The target is a four helix bundle protein.

Target sequence: MSRHEDLKVYQRAVDLVVEVYRFSGSLPGEEKFGLINQVRRAATSIPLNIAEGSSSSSSKVFNRYLETALGSGYEVKTILTICERLNYGDRELILKLMPELDEIIAMLKGLIKSLK

Starting binder sequence: MSAELRDFAATIQRIQAVIQRLKDHLARSEAAPDAGSRDGIAHNAFMRQFIRRLEALLRYLQEVEREALAQ

The predicted pose of the binder on its target:
């Protein structure tokens, strides 16, 4: 697996965390607090798992970390979809975040497949 | 401590722990017999980039936490 591809998806995931904090910071009030915490935790988990897995000498171990990152990517997507359908938060930010998240998910799937 | 502040603290602590584990890995990798090989040099440079970007994310989140505490 190319170390260049690992770095690309990792950097995009880091940038996604910043944007998720920006989006969730625009959510008003206490009634949305559970979604705010859930989306921030899930988004942060993506680059942390990529980074920690990349230090492993074992493709099997790395692949397990990537699968966890992928699951966190799907969790972010679910929460953003909920926010979109309920008209929570800045709609333009969701519309920019969704394609970027889909790209990150696709890249993670490709990396996982290449390690099998 | 509010739930939001606990979540910031937990996230920051998690990032710090991952940074430390990557630094420990890098130190072992730099001490390895093959550290001077082409693959060893490339791996260590790659790990330094991961660490630096996590450190930048950590600084960002610490600033967001500081702003939340000031509210």
């Amino acid at each position: 697996m190319s170390r260049h591809e690992d770095l690309k998806v990792y950097q995009r995931a880091v940038d996604l965390v910043v944007e998720v904090y920006r989006f969730s910071g625009s959510l008003p009030g206490e009634e949305k607090f559970g979604l705010i915490n859930q989306v921030r935790r899930a988004a942060t988990s993506i680059p942390l798992n990529i980074a920690e897995g990349s230090s492993s000498s074992s493709s099997k171990v790395f692949n397990r970390y990537l699968e966890t990152a992928l699951g966190s990517g799907y969790e972010v997507k679910t929460i953003l979809t909920i926010c979109e359908r309920l008209n929570y938060g800045d709609r333009e930010l969701i519309l920019k975040l969704m394609p970027e998240l889909d790209e990150i998910i696709a890249m993670l799937k490709g990396l996982i497949k290449s390690l099998k | 401590m509010s739930a939001e502040l606990r979540d910031f603290a937990a996230t920051i602590q998690r990032i710090q722990a991952v940074i430390q584990r990557l630094k420990d890995h890098l130190a072992r990798s730099e001490a390895a017999p093959d550290a001077g090989s082409r693959d060893g040099i490339a791996h260590n440079a790659f790990m330094r980039q991961f660490i630096r970007r996590l450190e930048a994310l950590l600084r960002y989140l610490q600033e967001v936490e500081r702003e939340a505490l000031a509210q």

All structures here are computed rather than measured, so read every effect on binding as a prediction.

How do the binder edits F50->W and L54->F compare with the starting design, the first baseline? They are predicted to underperform it by a wide margin. Binder F50 nestles among target D6, L7, Y10, A51 and S54, binder L54 rests on target L48, and both hydrogen-bond to target Y10 through their backbones. The variant cannot be placed reliably. Two larger rings may overcrowd this patch, though their effects cannot be separated.

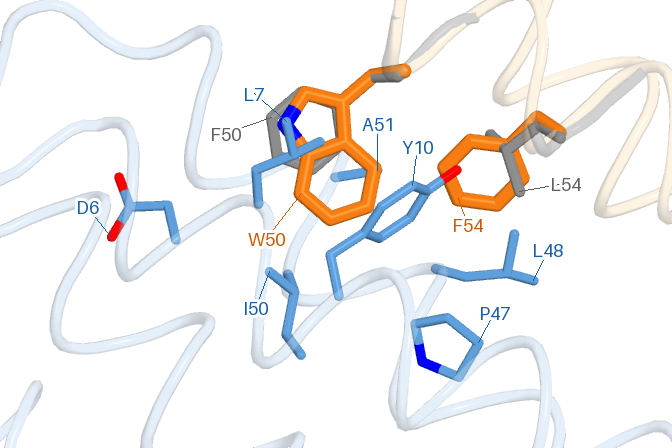
F50->W and L54->F are laid onto the earlier design's pose, with old side chains gray, new ones orange and target residues, including L7, Y10 and L48, blue. Only one of the repeated predictions is pictured each time, with dashes for its possible hydrogen bonds; the description keeps to bonds found in a majority of the models.

Does H25->Y raise, lower or preserve binding? It lowers predicted binding. On the binder's first helix, H25 lies against target S55 and hydrogen-bonds to its backbone. Tyrosine may be too long for that space, but the variant has no dependable pose to confirm this.

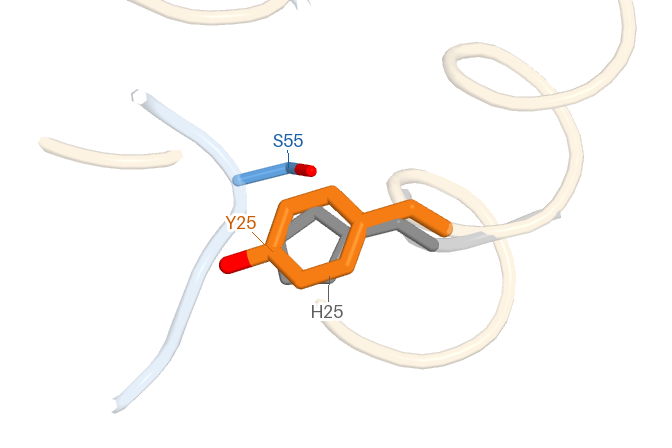
H25->Y is shown beside target S55.

Are E4->P and R21->L bad news for binding? Yes, predicted binding suffers badly. Binder E4 touches target F33, while binder R21 forms a salt bridge with target E52. The new contacts are uncertain. Proline can disturb a helix and leucine cannot pair with a charge, so either edit could be responsible.

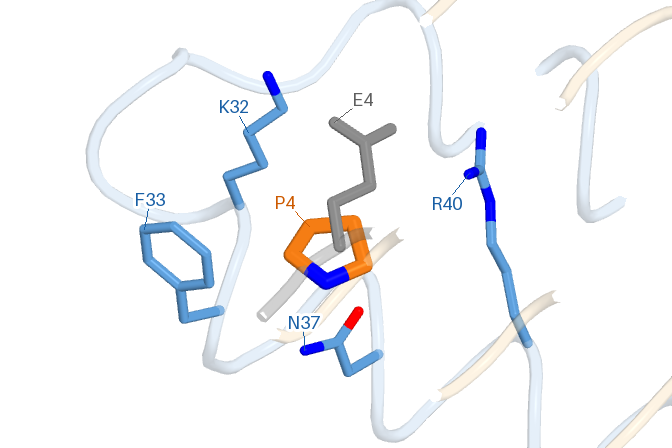
E4->P is shown with target K32, F33, N37 and R40.

Would H25->Y with Y60->N mature affinity? No, the pair sharply erodes predicted affinity. Binder H25 meets target S55, and Y60, on the binder's second helix, covers target V18 and Y21. No clear pose emerges for the variant. Since it fares worse than H25->Y alone, trading an aromatic ring for a small polar amide at position 60 probably adds to the cost.

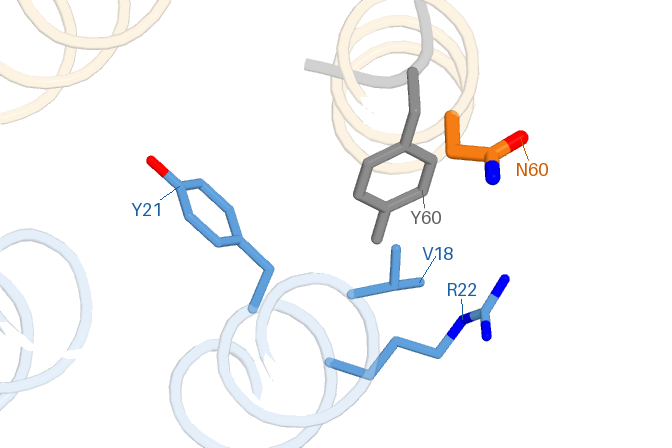
Y60->N appears near target V18, Y21 and R22.

How does a binder with F50->P and L54->F measure up to the baseline? It is expected to fall far short. The original pair covers the target surface around Y10, L48 and A51, and where the replacements sit is unclear. Proline removes a broadly engaged ring and may kink the second helix, while phenylalanine may fit poorly at 54.

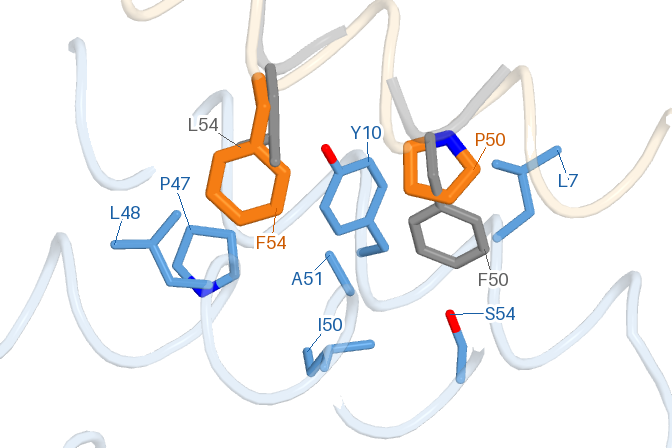
F50->P and L54->F are overlaid on the earlier design's pose, near target L7, Y10, L48 and A51.

Consider R21->V: does binding rise, fall or hold? It falls steeply in the prediction. Binder R21 both leans on target E52 and pairs with its charge. Valine is short, nonpolar and a weak helix former, so it plausibly suits this polar spot badly, although its contacts cannot be established.

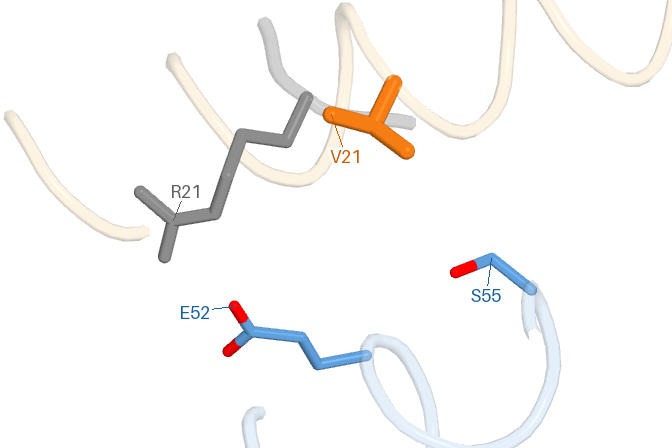
R21->V is shown with target E52 and S55.

Do I15->M and L54->Q spell trouble? Yes, modelled binding drops a long way. Binder I15 touches target T44 and L48, and binder L54 reaches the same L48 from the other helix. The variant's placement is unreliable. A polar glutamine and a flexible methionine may each loosen this hydrophobic cluster.

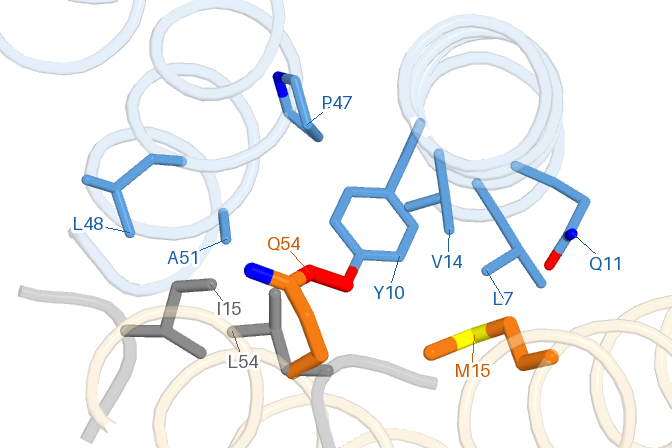
L54->Q and I15->M appear with target residues including Y10, V14, L48 and A51.

Would L54->M count as an affinity-maturing edit? No, computed affinity erodes greatly, and no trustworthy pose remains. Methionine is still hydrophobic, which suggests that leucine's branched shape matters against target L48. That reading also fits the poor results of the pairs containing phenylalanine or glutamine here.

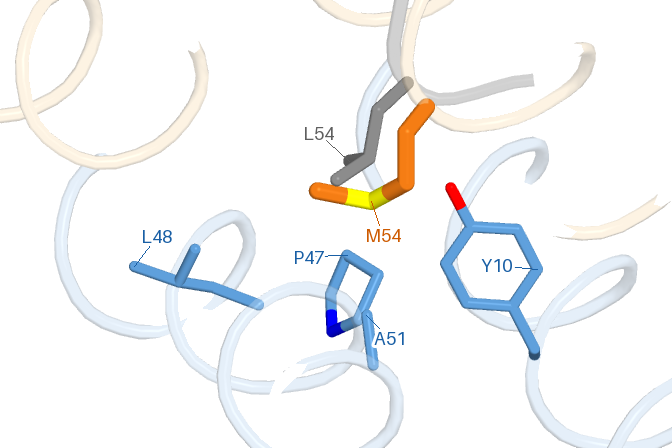
L54->M is shown among target Y10, P47, L48 and A51.

Where do H25->Q and Y60->W leave the binder relative to the baseline? Far behind it, by prediction. Glutamine could in principle hydrogen-bond near target S55 as histidine does, and tryptophan could cover target V18 and Y21 as tyrosine does. Yet no convincing arrangement appears, so similar chemistry seems insufficient at one or both sites.

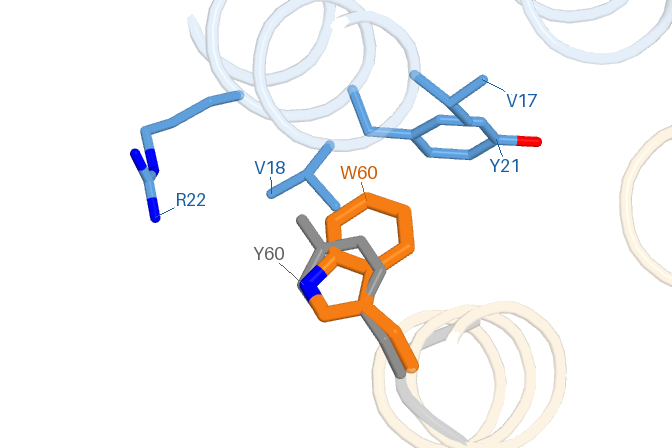
Y60->W is laid onto the earlier design's pose beside target V17, V18, Y21 and R22.

Does R14->A strengthen, weaken or preserve binding? It greatly weakens predicted binding. From the first helix, binder R14 hydrogen-bonds to target S45 and lies along both S45 and L48. The variant's pose is uncertain, but alanine probably gives up both roles, having neither the polar tip nor the long stem.

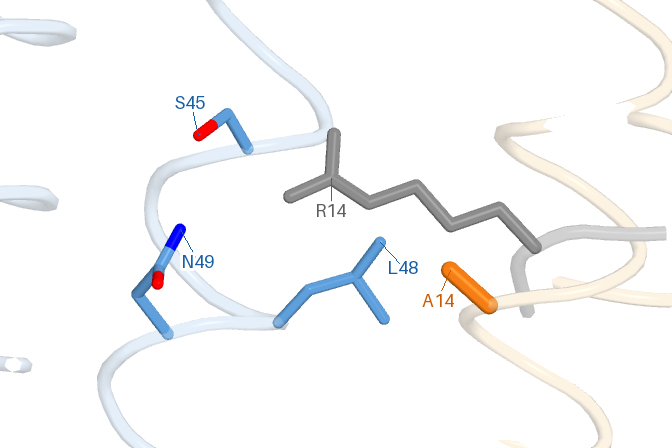
R14->A appears with target S45, L48 and N49.

Is D39->H bad for binding? Yes, binding is predicted to suffer. Binder D39, on the second helix, has no stable contact with the target, and the variant cannot be positioned with confidence, so contacts do not explain the loss. The starting design is still the baseline.

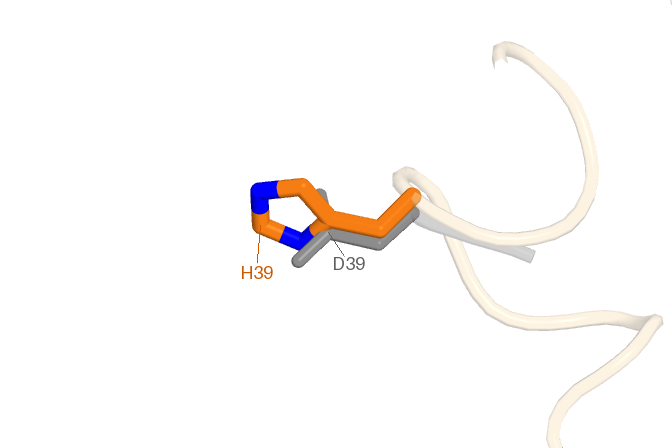
D39->H is shown with no target residue close enough to draw.

Would Q49->F mature affinity? Yes, predicted affinity improves. On the second helix, binder Q49 touches only target L7, whereas phenylalanine reaches both L7 and Y10. A ring likely suits these aliphatic and aromatic neighbours better than an amide does. Elsewhere, binder R53 gains a salt bridge with target D15, binder F50 leaves target D6, and binder L54 loses its backbone hydrogen bond to target Y10. The edit joins the baseline.

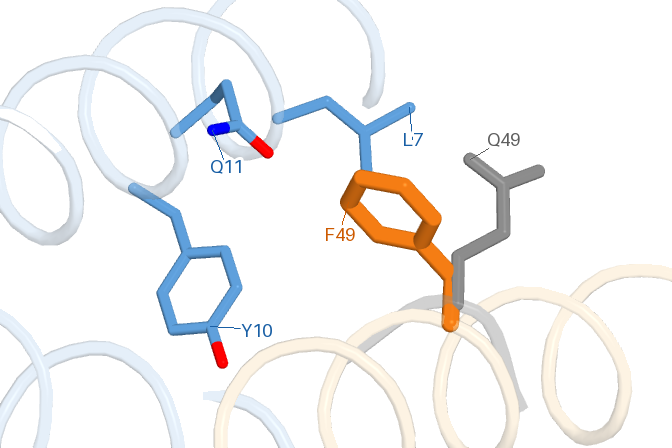
Q49->F is shown with target L7, Y10 and Q11.

How does F46->K fare against this baseline? It is predicted to outperform it by a wide margin. Binder F46, on the second helix, lies against target R3, D6 and L7. Lysine keeps the L7 contact, forms a salt bridge with D6 and hydrogen-bonds to target S54, so a charged tip on a nonpolar stem appears to match this mixed surface.

Binder R21 also settles against target E52. The gain comes despite the loss of a salt bridge from binder E4 to target R40, the contact of binder F8 with target Y21, and the hydrogen bond from binder H25 to target S55. The baseline now carries Q49->F and F46->K.

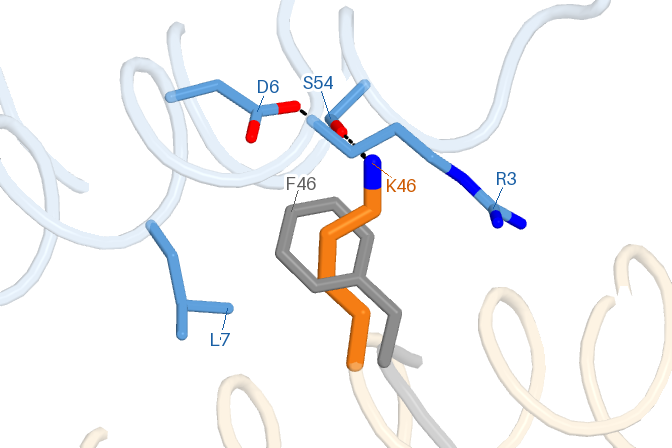
F46->K appears among target R3, D6, L7 and S54.

Taken together, do E4->Y and M47->Y raise, lower or preserve binding? They lower it in the prediction. Binder position 4 trades contact with target F33 for a hydrogen bond to target R40. Binder M47 rests on target S54 and S55, while tyrosine keeps only S55 and hydrogen-bonds to its backbone. Binder R21 also loses its packing against target E52. The new hydrogen bonds may not repay the lost packing, and neither edit is kept.

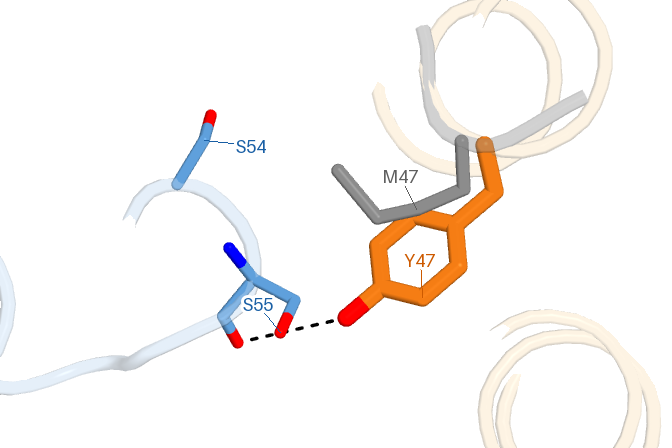
M47->Y is shown beside target S54 and S55.

Are F8->L and R53->G bad news for binding? No, good news: predicted binding rises. Binder F8 has no lasting target contact in this baseline, while leucine there reaches target Y21. Binder R53 lies on target Y10 and pairs with target D15, whereas glycine only grazes target Y10 and V14. Binder L54 regains its backbone hydrogen bond to target Y10, though binder R21 loses packing with target E52 and binder K46 loses its hydrogen bond to target S54.

Leucine may fit better, or removing the arginine may give target Y10 room to settle, but neither edit can be credited alone. Both enter the baseline.

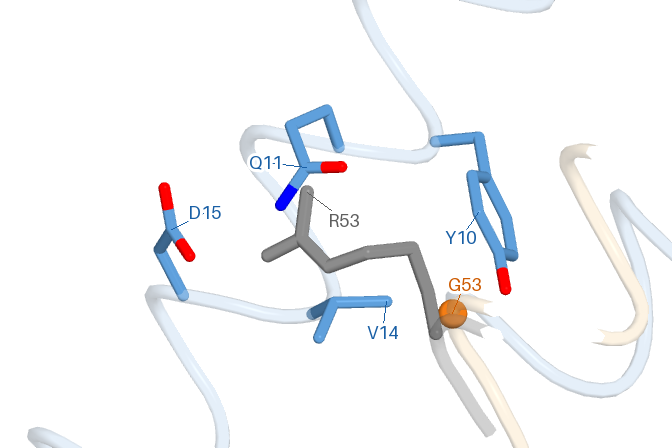
R53->G appears with target Y10, Q11, V14 and D15.

Would R21->H be an affinity-maturing edit? No, predicted affinity stays about flat. The salt bridge to target E52 gives way to a hydrogen bond with target S55, and binder H43 loses contact with that serine. One polar contact seems able to replace another here, an option valine lacks. The baseline keeps R21.

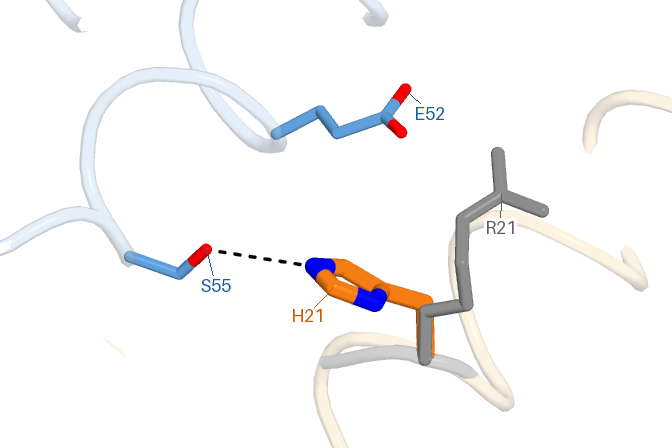
R21->H is shown near target E52 and S55.

How does L22->G compare with the baseline? It is predicted to underperform it. Binder L22, on the first helix, sits against target A51, and glycine makes no consistent target contact. Binder H43 also slips away from target S55. Lost hydrophobic packing and a more flexible helix are both plausible causes, and the edit is left out.

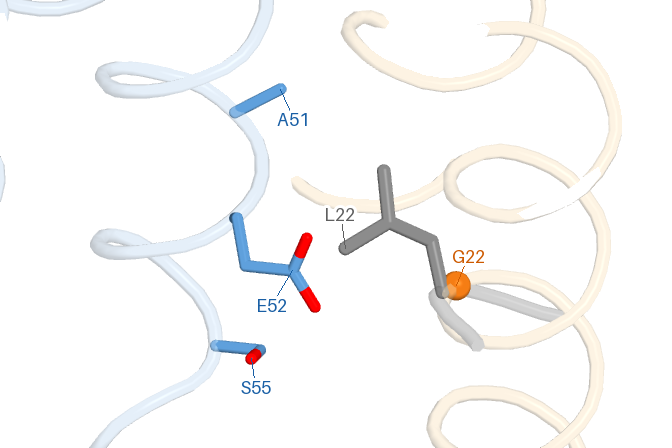
L22->G appears with target A51, E52 and S55.

The best design overall carries F8->L, F46->K, Q49->F and R53->G. It is predicted to bind far better than the start, with a confidently modelled interface.

Final binder sequence: MSAELRDLAATIQRIQAVIQRLKDHLARSEAAPDAGSRDGIAHNAKMRFFIRGLEALLRYLQEVEREALAQ

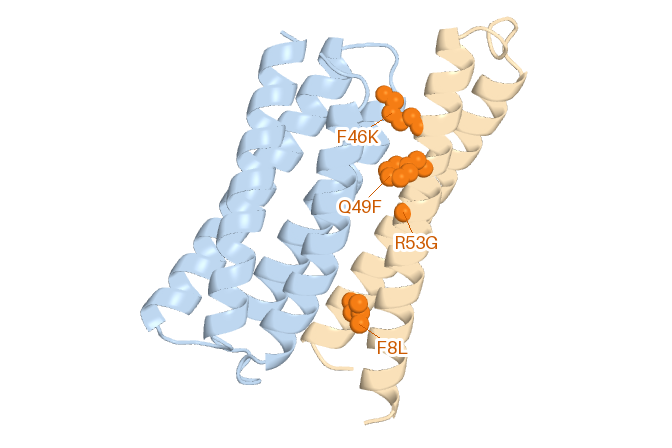
The whole final complex shows the target in pale blue and the binder in pale orange, with side chains that differ from the start as orange spheres.

For this target, the predictions favor a closely fitted hydrophobic face spread over two helices. Aromatic binder residues F49 and F50 cover target L7 and Y10, while aliphatic binder residues I15, V18 and L54 gather around target L48. Binder L22 meets target A51, and binder L8, Y60 and L61 surround target Y21. Binder position 53 can do without a side chain, at least alongside L8.

Around that face, they favor polar side chains matched to their neighbours: lysine at binder position 46 for target D6, a long arginine at 14 along target S45 and L48, and arginine or histidine at 21 near target E52 and S55. They disfavor stripping the side chain from binder R14 or L22, replacing L54 even with methionine, and placing valine at 21, tyrosine at 25 or histidine at 39. Prolines in the helices and replacements of binder F50 or Y60 also look best avoided, though that evidence comes only from paired edits.